# Minibinder design against a bacterial DUF4911 domain-containing protein

Target sequence: MNPPTEIVLRTFKIEPKEIVFIKAILESYEGMVVMRTLEVGQPIIELLIAHDFSETIARVLEDLKKQVVLEEVPRPENAPSWP

Starting binder, 94 residues: SHFLFGNMPRESLERAYKILVKLSSKLPRPRVLAATFLVAAYMGDKEALEEAIEDLREARKKYPKEMEKVKEDLFKEAEEHPRIRKSVEEVFKD

Co-folded model of the target and the binder:
Amino acid sequence: MNPPTEIVLRTFKIEPKEIVFIKAILESYEGMVVMRTLEVGQPIIELLIAHDFSETIARVLEDLKKQVVLEEVPRPENAPSWP
Amino acid sequence: SHFLFGNMPRESLERAYKILVKLSSKLPRPRVLAATFLVAAYMGDKEALEEAIEDLREARKKYPKEMEKVKEDLFKEAEEHPRIRKSVEEVFKD
């Protein structure tokens, strides 16, 4: 029996000036989270988080919030599928 | 994939270090340790760098396959930023 693969999607509004910093931090956790930007001009990011690491990534996001604006927002209806 | 720390100003490196050193102590996986190592190296913090080198050398024992990819990425980083090459070599010497 193959175990199911579970993911968590979380969507945030961020300040454009912080996108490189946020990306650099999250790329340190490759294999646990993937980040993409969804909209040009109003940077909304979407995180695809492996379920087994959801608590770990939540702690990373809590630490990030101490230094940057991260406003969780609903996933846009027109968001592209993940590949 | 590549690391983004090499072009960051010092203020951003210090912000990154506070997050990464805390999280790498709780989750000492090779990629997180490599990020902490790079930030320490680019900040010029000798004590933090020595600790990060030791942590990566221990990770070579525990996660040898994952460390093979990290080795490729760190040497690629050293091509862009030669000043860290000696430290990268220290991690991977026998």
């Amino acid at each position: 029996m193959n175990p199911p693969t579970e993911i968590v999607l979380r969507t945030f509004k961020i300040e454009p000036k912080e996108i490189v910093f946020i990306k650099a931090i999250l790329e340190s956790y490759e294999g646990m989270v993937v980040m993409r930007t969804l909209e040009v001009g109003q940077p909304i990011i979407e995180l695809l988080i492996a379920h087994d690491f959801s608590e770990t990534i939540a702690r990373v996001l809590e630490d990030l919030k101490k230094q940057v604006v991260l406003e969780e927002v609903p996933r846009p209806e027109n968001a592209p599928s993940w590949p | 994939s590549h690391f983004l720390f090499g072009n960051m100003p010092r203020e951003s490196l210090e912000r990154a270090y506070k997050i990464l050193v805390k999280l790498s102590s709780k989750l000492p996986r090779p990629r997180v340790l490599a990020a902490t190592f790079l930030v320490a190296a680019y900040m010029g913090d000798k004590e933090a760098l020595e600790e990060a080198i030791e942590d990566l050398r221990e990770a070579r024992k525990k996660y040898p396959k994952e460390m093979e990819k990290v080795k490729e990425d760190l040497f690629k980083e050293a091509e862009e930023h030669p000043r860290i090459r000696k430290s990268v070599e220290e991690v991977f010497k026998d």

All structures and changes in binding described here are computed predictions, not laboratory measurements.

## 1. Arg15Gln and Ala16Met

Arg15Gln and Ala16Met, both in the binder's first helix, together reduce predicted binding relative to the reference (the best design so far, here the starting binder). Arg15 forms a salt bridge with the target's Glu18, packs against its Phe21 and hydrogen-bonds to its Gln67, while Ala16 only grazes target Phe21 and Ile25. The candidate cannot be placed reliably on the target. Losing the arginine's charge and reach is a plausible cause, but the methionine may also contribute.

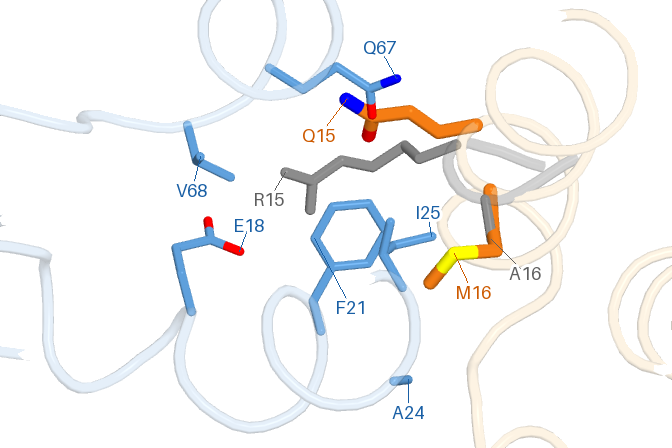
Arg15Gln and Ala16Met laid onto the reference pose near target Glu18, Phe21, Ile25 and Gln67, with old side chains gray, new ones orange and target residues blue. The close-ups each come from a single predicted structure, whose polar contacts are dashed; the description keeps to bonds found in a majority of the models.

## 2. Ala35Thr

With Ala35Thr, in the binder's second helix, the candidate scores below the reference. The alanine makes only faint contact with the target's Ser28, and the threonine version has no well-defined binding mode. A larger, β-branched side chain may fit poorly here or unsettle the helix.

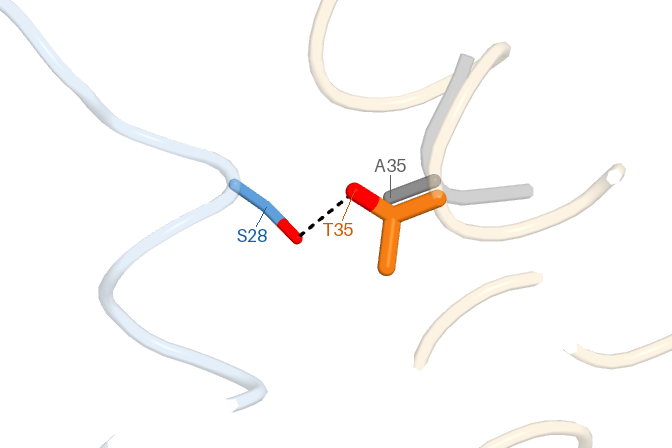
Ala35Thr beside target Ser28.

## 3. Arg29Thr

Arg29Thr, in the loop between the binder's first two helices, leaves predicted binding essentially unchanged. The arginine brushes the target's Phe53, and the threonine brushes its Met32 instead. Nearby, binder Val32 gains packing against target Ser28. Neither side chain at position 29 does much at the interface, which probably explains the tie. The reference keeps Arg29.

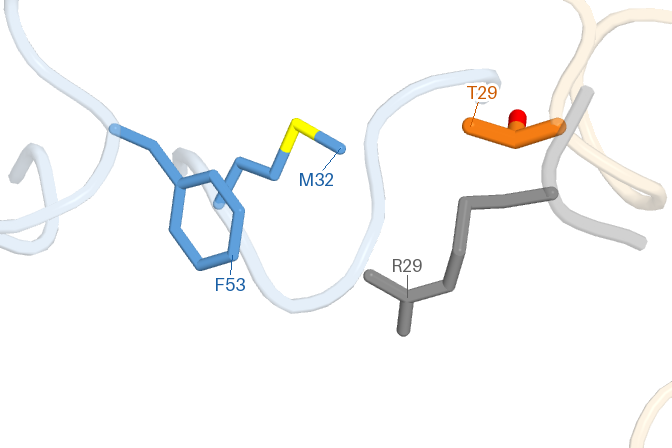
Arg29Thr with target Met32 and Phe53.

## 4. Leu4Val

Predicted binding is reduced by Leu4Val, in the binder's N-terminal loop. Leu4 lies against Lys23 and Ala24 on a target helix, whereas the valine candidate finds no dependable position on the target. Valine is also hydrophobic, but it is shorter and branches earlier, so it may not reproduce the leucine's fit.

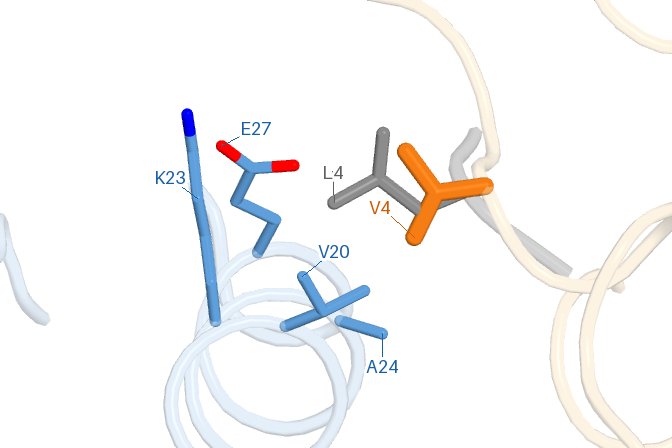
Leu4Val near target Val20, Lys23, Ala24 and Glu27.

## 5. Ile19Val

The candidate carrying Ile19Val scores below the reference. From the binder's first helix, Ile19 packs against the target's Phe21, Leu64 and Gln67, spanning two target helices. With valine, the modelled complex becomes uncertain. The substitution removes only one carbon, which suggests that this largely hydrophobic site needs to be filled closely.

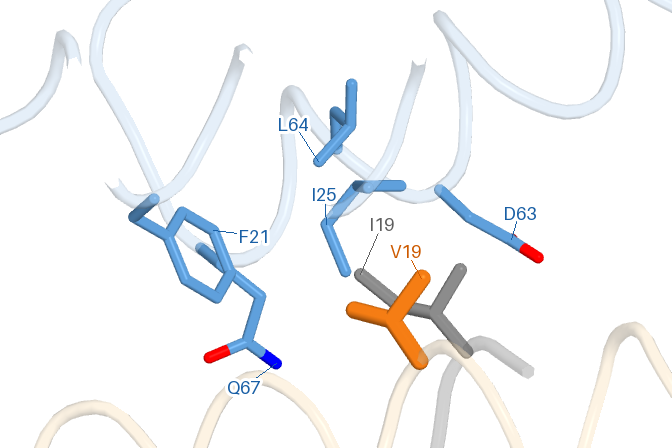
Ile19Val among target Phe21, Ile25, Leu64 and Gln67.

## 6. Leu4Phe

Leu4Phe reduces predicted binding. The leucine's packing on target Lys23 and Ala24 gives way to an arrangement too uncertain to interpret. Since both a smaller and a larger hydrophobic side chain fare worse, the shape of leucine seems to matter more than hydrophobicity alone.

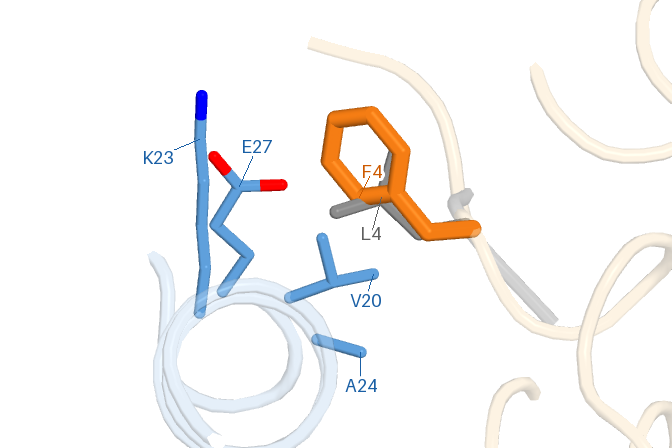
Leu4Phe alongside target Val20, Lys23, Ala24 and Glu27.

## 7. Met8Thr

Substituting Met8Thr in the binder's N-terminal loop gives a candidate that scores below the reference. Met8 rests lightly on the target's Val20, Phe21 and Ala24, and no reliable complex emerges with threonine. A long, flexible, nonpolar side chain may cover this hydrophobic surface better than a short, polar one.

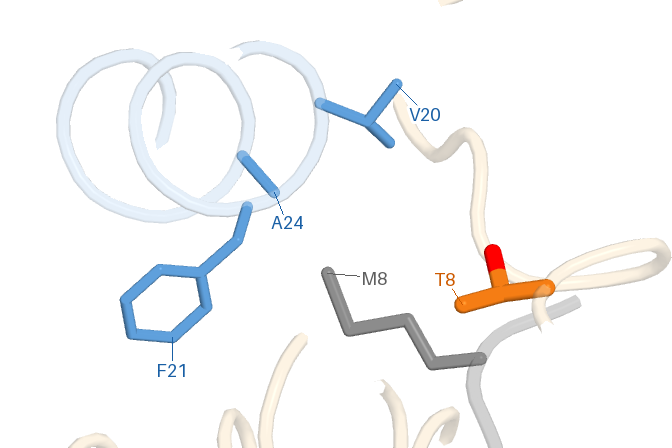
Met8Thr near target Val20, Phe21 and Ala24.

## 8. Ala16Gly and Arg29Ile

Ala16Gly and Arg29Ile together improve predicted binding, and the candidate becomes the reference. Gly16, like the alanine, only skims target Phe21 and Ile25. Ile29 packs against the target's Tyr29, where the arginine had just a marginal contact with target Phe53. Elsewhere, binder Phe5 gains packing on target Ile25, and binder Leu27 loses it on target Met32. Placing a hydrophobic side chain against an aromatic ring is an attractive explanation, but neither substitution is tested alone.

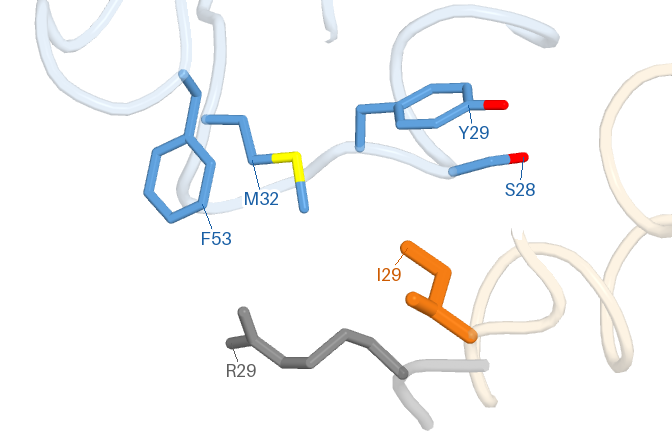
Arg29Ile with target Ser28, Tyr29, Met32 and Phe53.

## 9. His2Arg and Leu4Tyr

With His2Arg and Leu4Tyr in the binder's N-terminal loop, the candidate scores far below the reference. His2 is only just in contact with the target's Glu27, and Leu4 packs on its Lys23 and Ala24. The candidate has no trustworthy bound position. The result fits the earlier sensitivity of position 4, although the arginine's share of the loss is unknown.

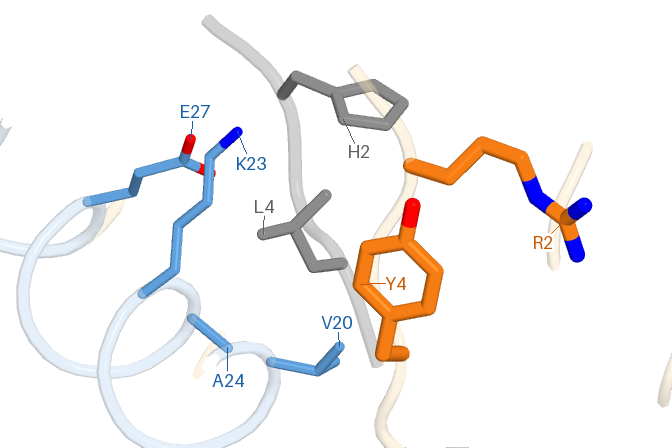
His2Arg and Leu4Tyr near target Val20, Lys23, Ala24 and Glu27.

## 10. Leu27Glu

Predicted binding is improved by Leu27Glu, in the loop after the binder's first helix. In the current reference, the leucine makes little more than passing contact with the target's Thr56. The glutamate forms a salt bridge with Arg59 on the same target helix, so the gain probably comes from giving that positive charge a partner. Glu27 is carried forward.

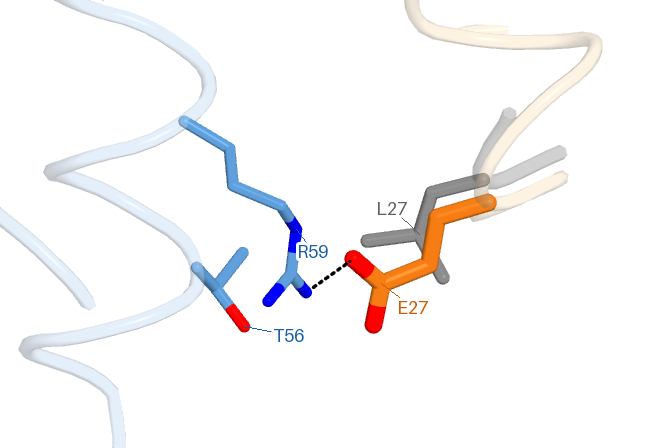
Leu27Glu with target Thr56 and Arg59.

## 11. Ile19His

Ile19His sharply reduces predicted binding. Isoleucine packs on target Phe21, Leu64 and Gln67, whereas histidine shifts to target Ile25, Val60 and Asp63 and hydrogen-bonds to the aspartate. Its binder neighbors are disturbed too: Arg15 loses a hydrogen bond to the backbone of target Gln67, and Lys22 and Leu23 lose packing on target Asp63 and Tyr29, respectively. As with valine, the likely problem is a poorer fit to the hydrophobic site, which the new polar contact does not offset.

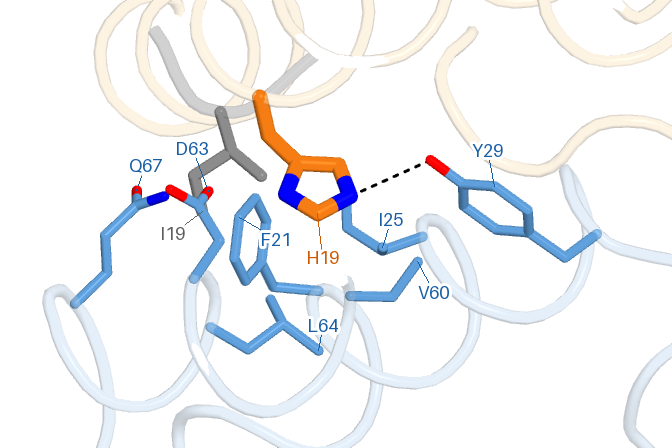
Ile19His among target Phe21, Ile25, Val60, Asp63, Leu64 and Gln67.

## 12. Arg15Met and Glu27Ser

The combination of Arg15Met and Glu27Ser scores far below the reference. Binder Arg15 pairs with target Glu18 and binder Glu27 with target Arg59, and neither uncharged replacement can form a salt bridge. Methionine also lacks the arginine's polar tip. The prediction no longer settles on a clear complex, and the loss cannot be divided between the substitutions.

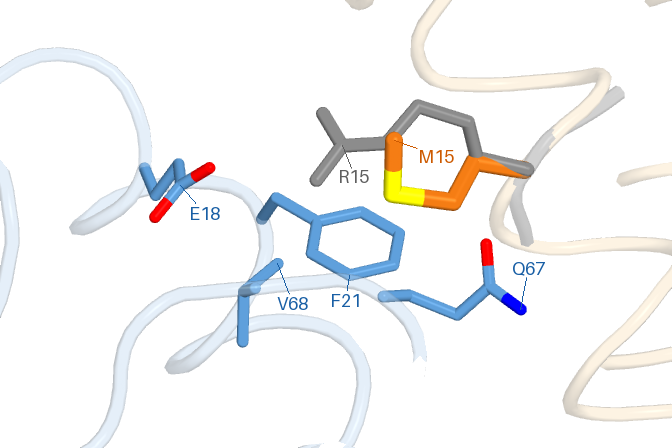
Arg15Met near target Glu18, Phe21, Gln67 and Val68.

## 13. Arg31Asn

Arg31Asn, in the binder's second helix, leaves predicted binding about the same. Arginine packs on the target's Ser28 and forms a salt bridge with Glu30 in a target loop. Asparagine keeps only the packing, and binder Phe5 also loses its packing on target Ile25. The salt bridge therefore appears dispensable in this background. Arg31 stays in the reference.

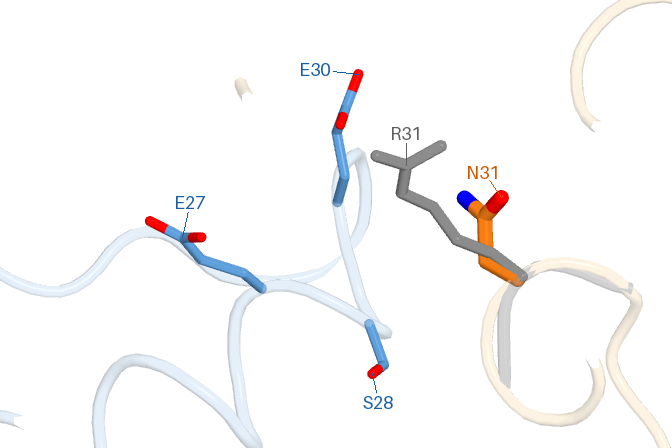
Arg31Asn with target Glu27, Ser28 and Glu30.

## 14. Lys26Glu

Lys26Glu, at the end of the binder's first helix, improves predicted binding and gives a new reference. The lysine's salt bridge with target Asp63 is replaced by a glutamate close to that same negative charge, which would ordinarily be unfavorable. Binder Arg31 gains packing on target Glu30, while binder Phe5 loses it on target Ile25. These contacts do not explain the improvement.

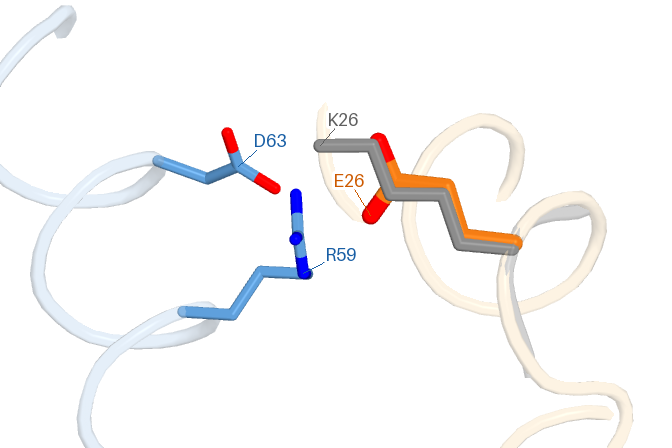
Lys26Glu near target Arg59 and Asp63.

## 15. Gly16Val

The Gly16Val candidate scores level with the reference. Valine packs against target Phe21 and Ile25, which glycine scarcely reaches. Binder Ile19 and Glu27 also gain packing on target Phe21 and Thr56, respectively, but binder Arg15 loses a hydrogen bond to the backbone of target Gln67. The gains and the loss may cancel. Gly16 is retained.

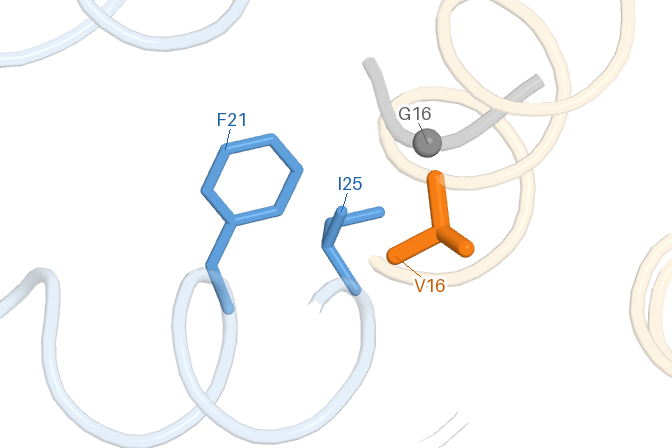
Gly16Val beside target Phe21 and Ile25.

## 16. His2Gly

With His2Gly, the candidate scores above the reference and replaces it. Both residues have only slight contact with target Glu27, and the contact changes lie in the binder's first helix. Arg15 gains packing and a hydrogen bond with target Gln67. Ile19 gains packing on target Phe21 while losing it on target Ile25 and Asp63, and Leu23 also moves off that aspartate. A more flexible N-terminus might let the binder settle differently, but any such effect is indirect.

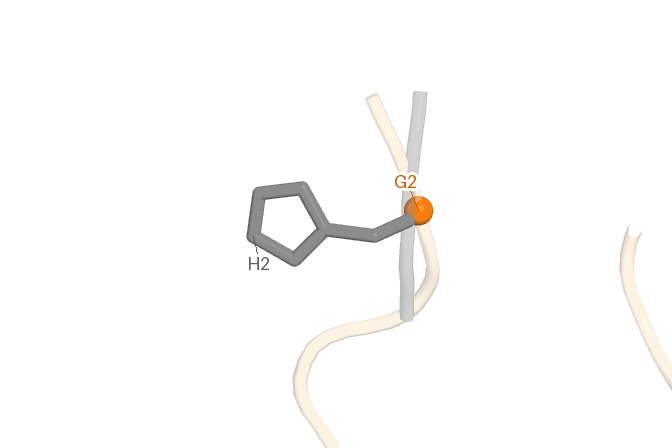
His2Gly, with no target residue close enough to be drawn.

## 17. Leu4Phe

Leu4Phe, now made on the updated reference, again reduces predicted binding. This time the contacts can be read: phenylalanine packs on target Lys23 and Ala24, as leucine does, and also reaches target Glu27. The wider contact brings no benefit, perhaps because a rigid ring suits this helix surface less well than leucine. Leu4 remains.

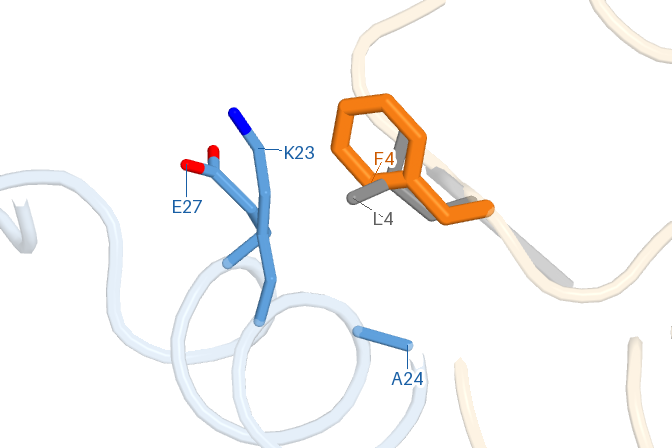
Leu4Phe against target Lys23, Ala24 and Glu27.

## 18. Arg31Val

Predicted binding is greatly reduced by Arg31Val. Here the arginine hydrogen-bonds to the backbone of target Glu27, packs on target Ser28 and Glu30, and forms a salt bridge with the latter. Valine retains only a glancing contact with target Ser28. Because asparagine is tolerated in an earlier background, lost charge is unlikely to be the whole cause. A nonpolar, β-branched side chain may suit this polar site poorly, and the reference keeps Arg31.

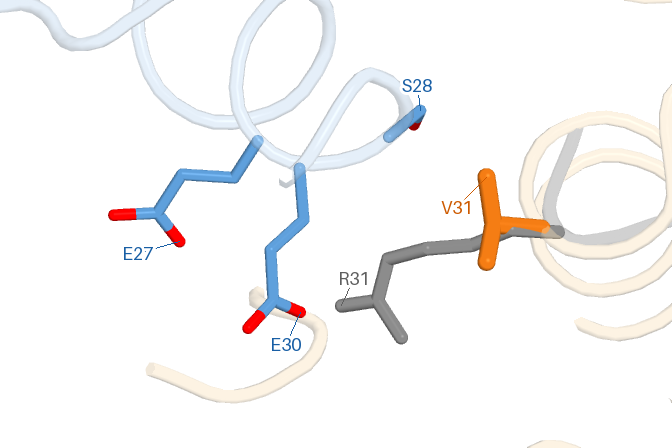
Arg31Val near target Glu27, Ser28 and Glu30.

## Final design

The best design is candidate 16, which carries His2Gly, Ala16Gly, Lys26Glu, Leu27Glu and Arg29Ile. Its predicted binding is greatly improved over the starting binder, and its interface is modelled with confidence.

Final sequence: SGFLFGNMPRESLERGYKILVKLSSEEPIPRVLAATFLVAAYMGDKEALEEAIEDLREARKKYPKEMEKVKEDLFKEAEEHPRIRKSVEEVFKD

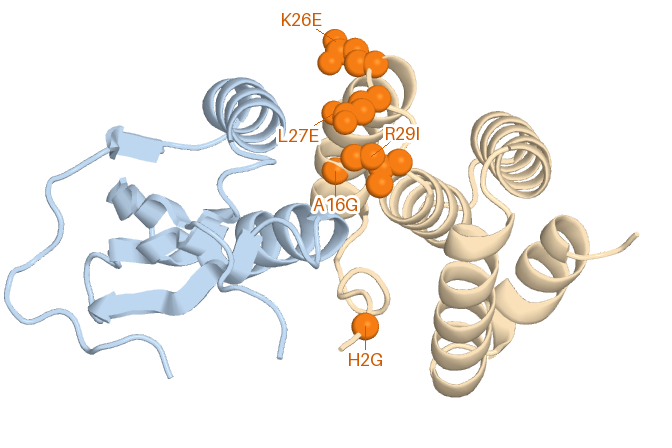
The final complex, with the target pale blue, the binder pale orange and side chains that differ from the start shown as orange spheres.

## What the target wants from a binder

The predictions favor closely fitted hydrophobic side chains along the target's helices. Binder Ile19 sits against target Phe21, Leu64 and Gln67, Leu4 against target Lys23 and Ala24, and Met8 against target Val20. Every replacement tried at these positions, whether smaller, aromatic or polar, gives a lower-scoring candidate. Binder Phe5, Leu20, Leu23 and Val32 extend the packing over target Ile25, Tyr29 and Val60, but are untested. Ile29 adds contact with target Tyr29 and Met32, though its apparent benefit is not separated from that of Gly16.

Around this core, the predictions favor an acidic residue at binder position 27 to pair with target Arg59. They also support keeping Arg15 for target Glu18 and Gln67, although it is only ever replaced alongside another substitution. At binder position 31, facing target Ser28 and Glu30, a polar side chain appears preferable: arginine and asparagine score alike, while valine scores far below arginine. Position 16 accepts glycine or valine, and position 35 prefers alanine to threonine.

Gly2 and Glu26 are also favored, for reasons their own contacts do not reveal. Overall, the predictions argue against reshaping the hydrophobic anchors, trading their packing for a hydrogen bond, or assuming that an added contact or salt bridge must help.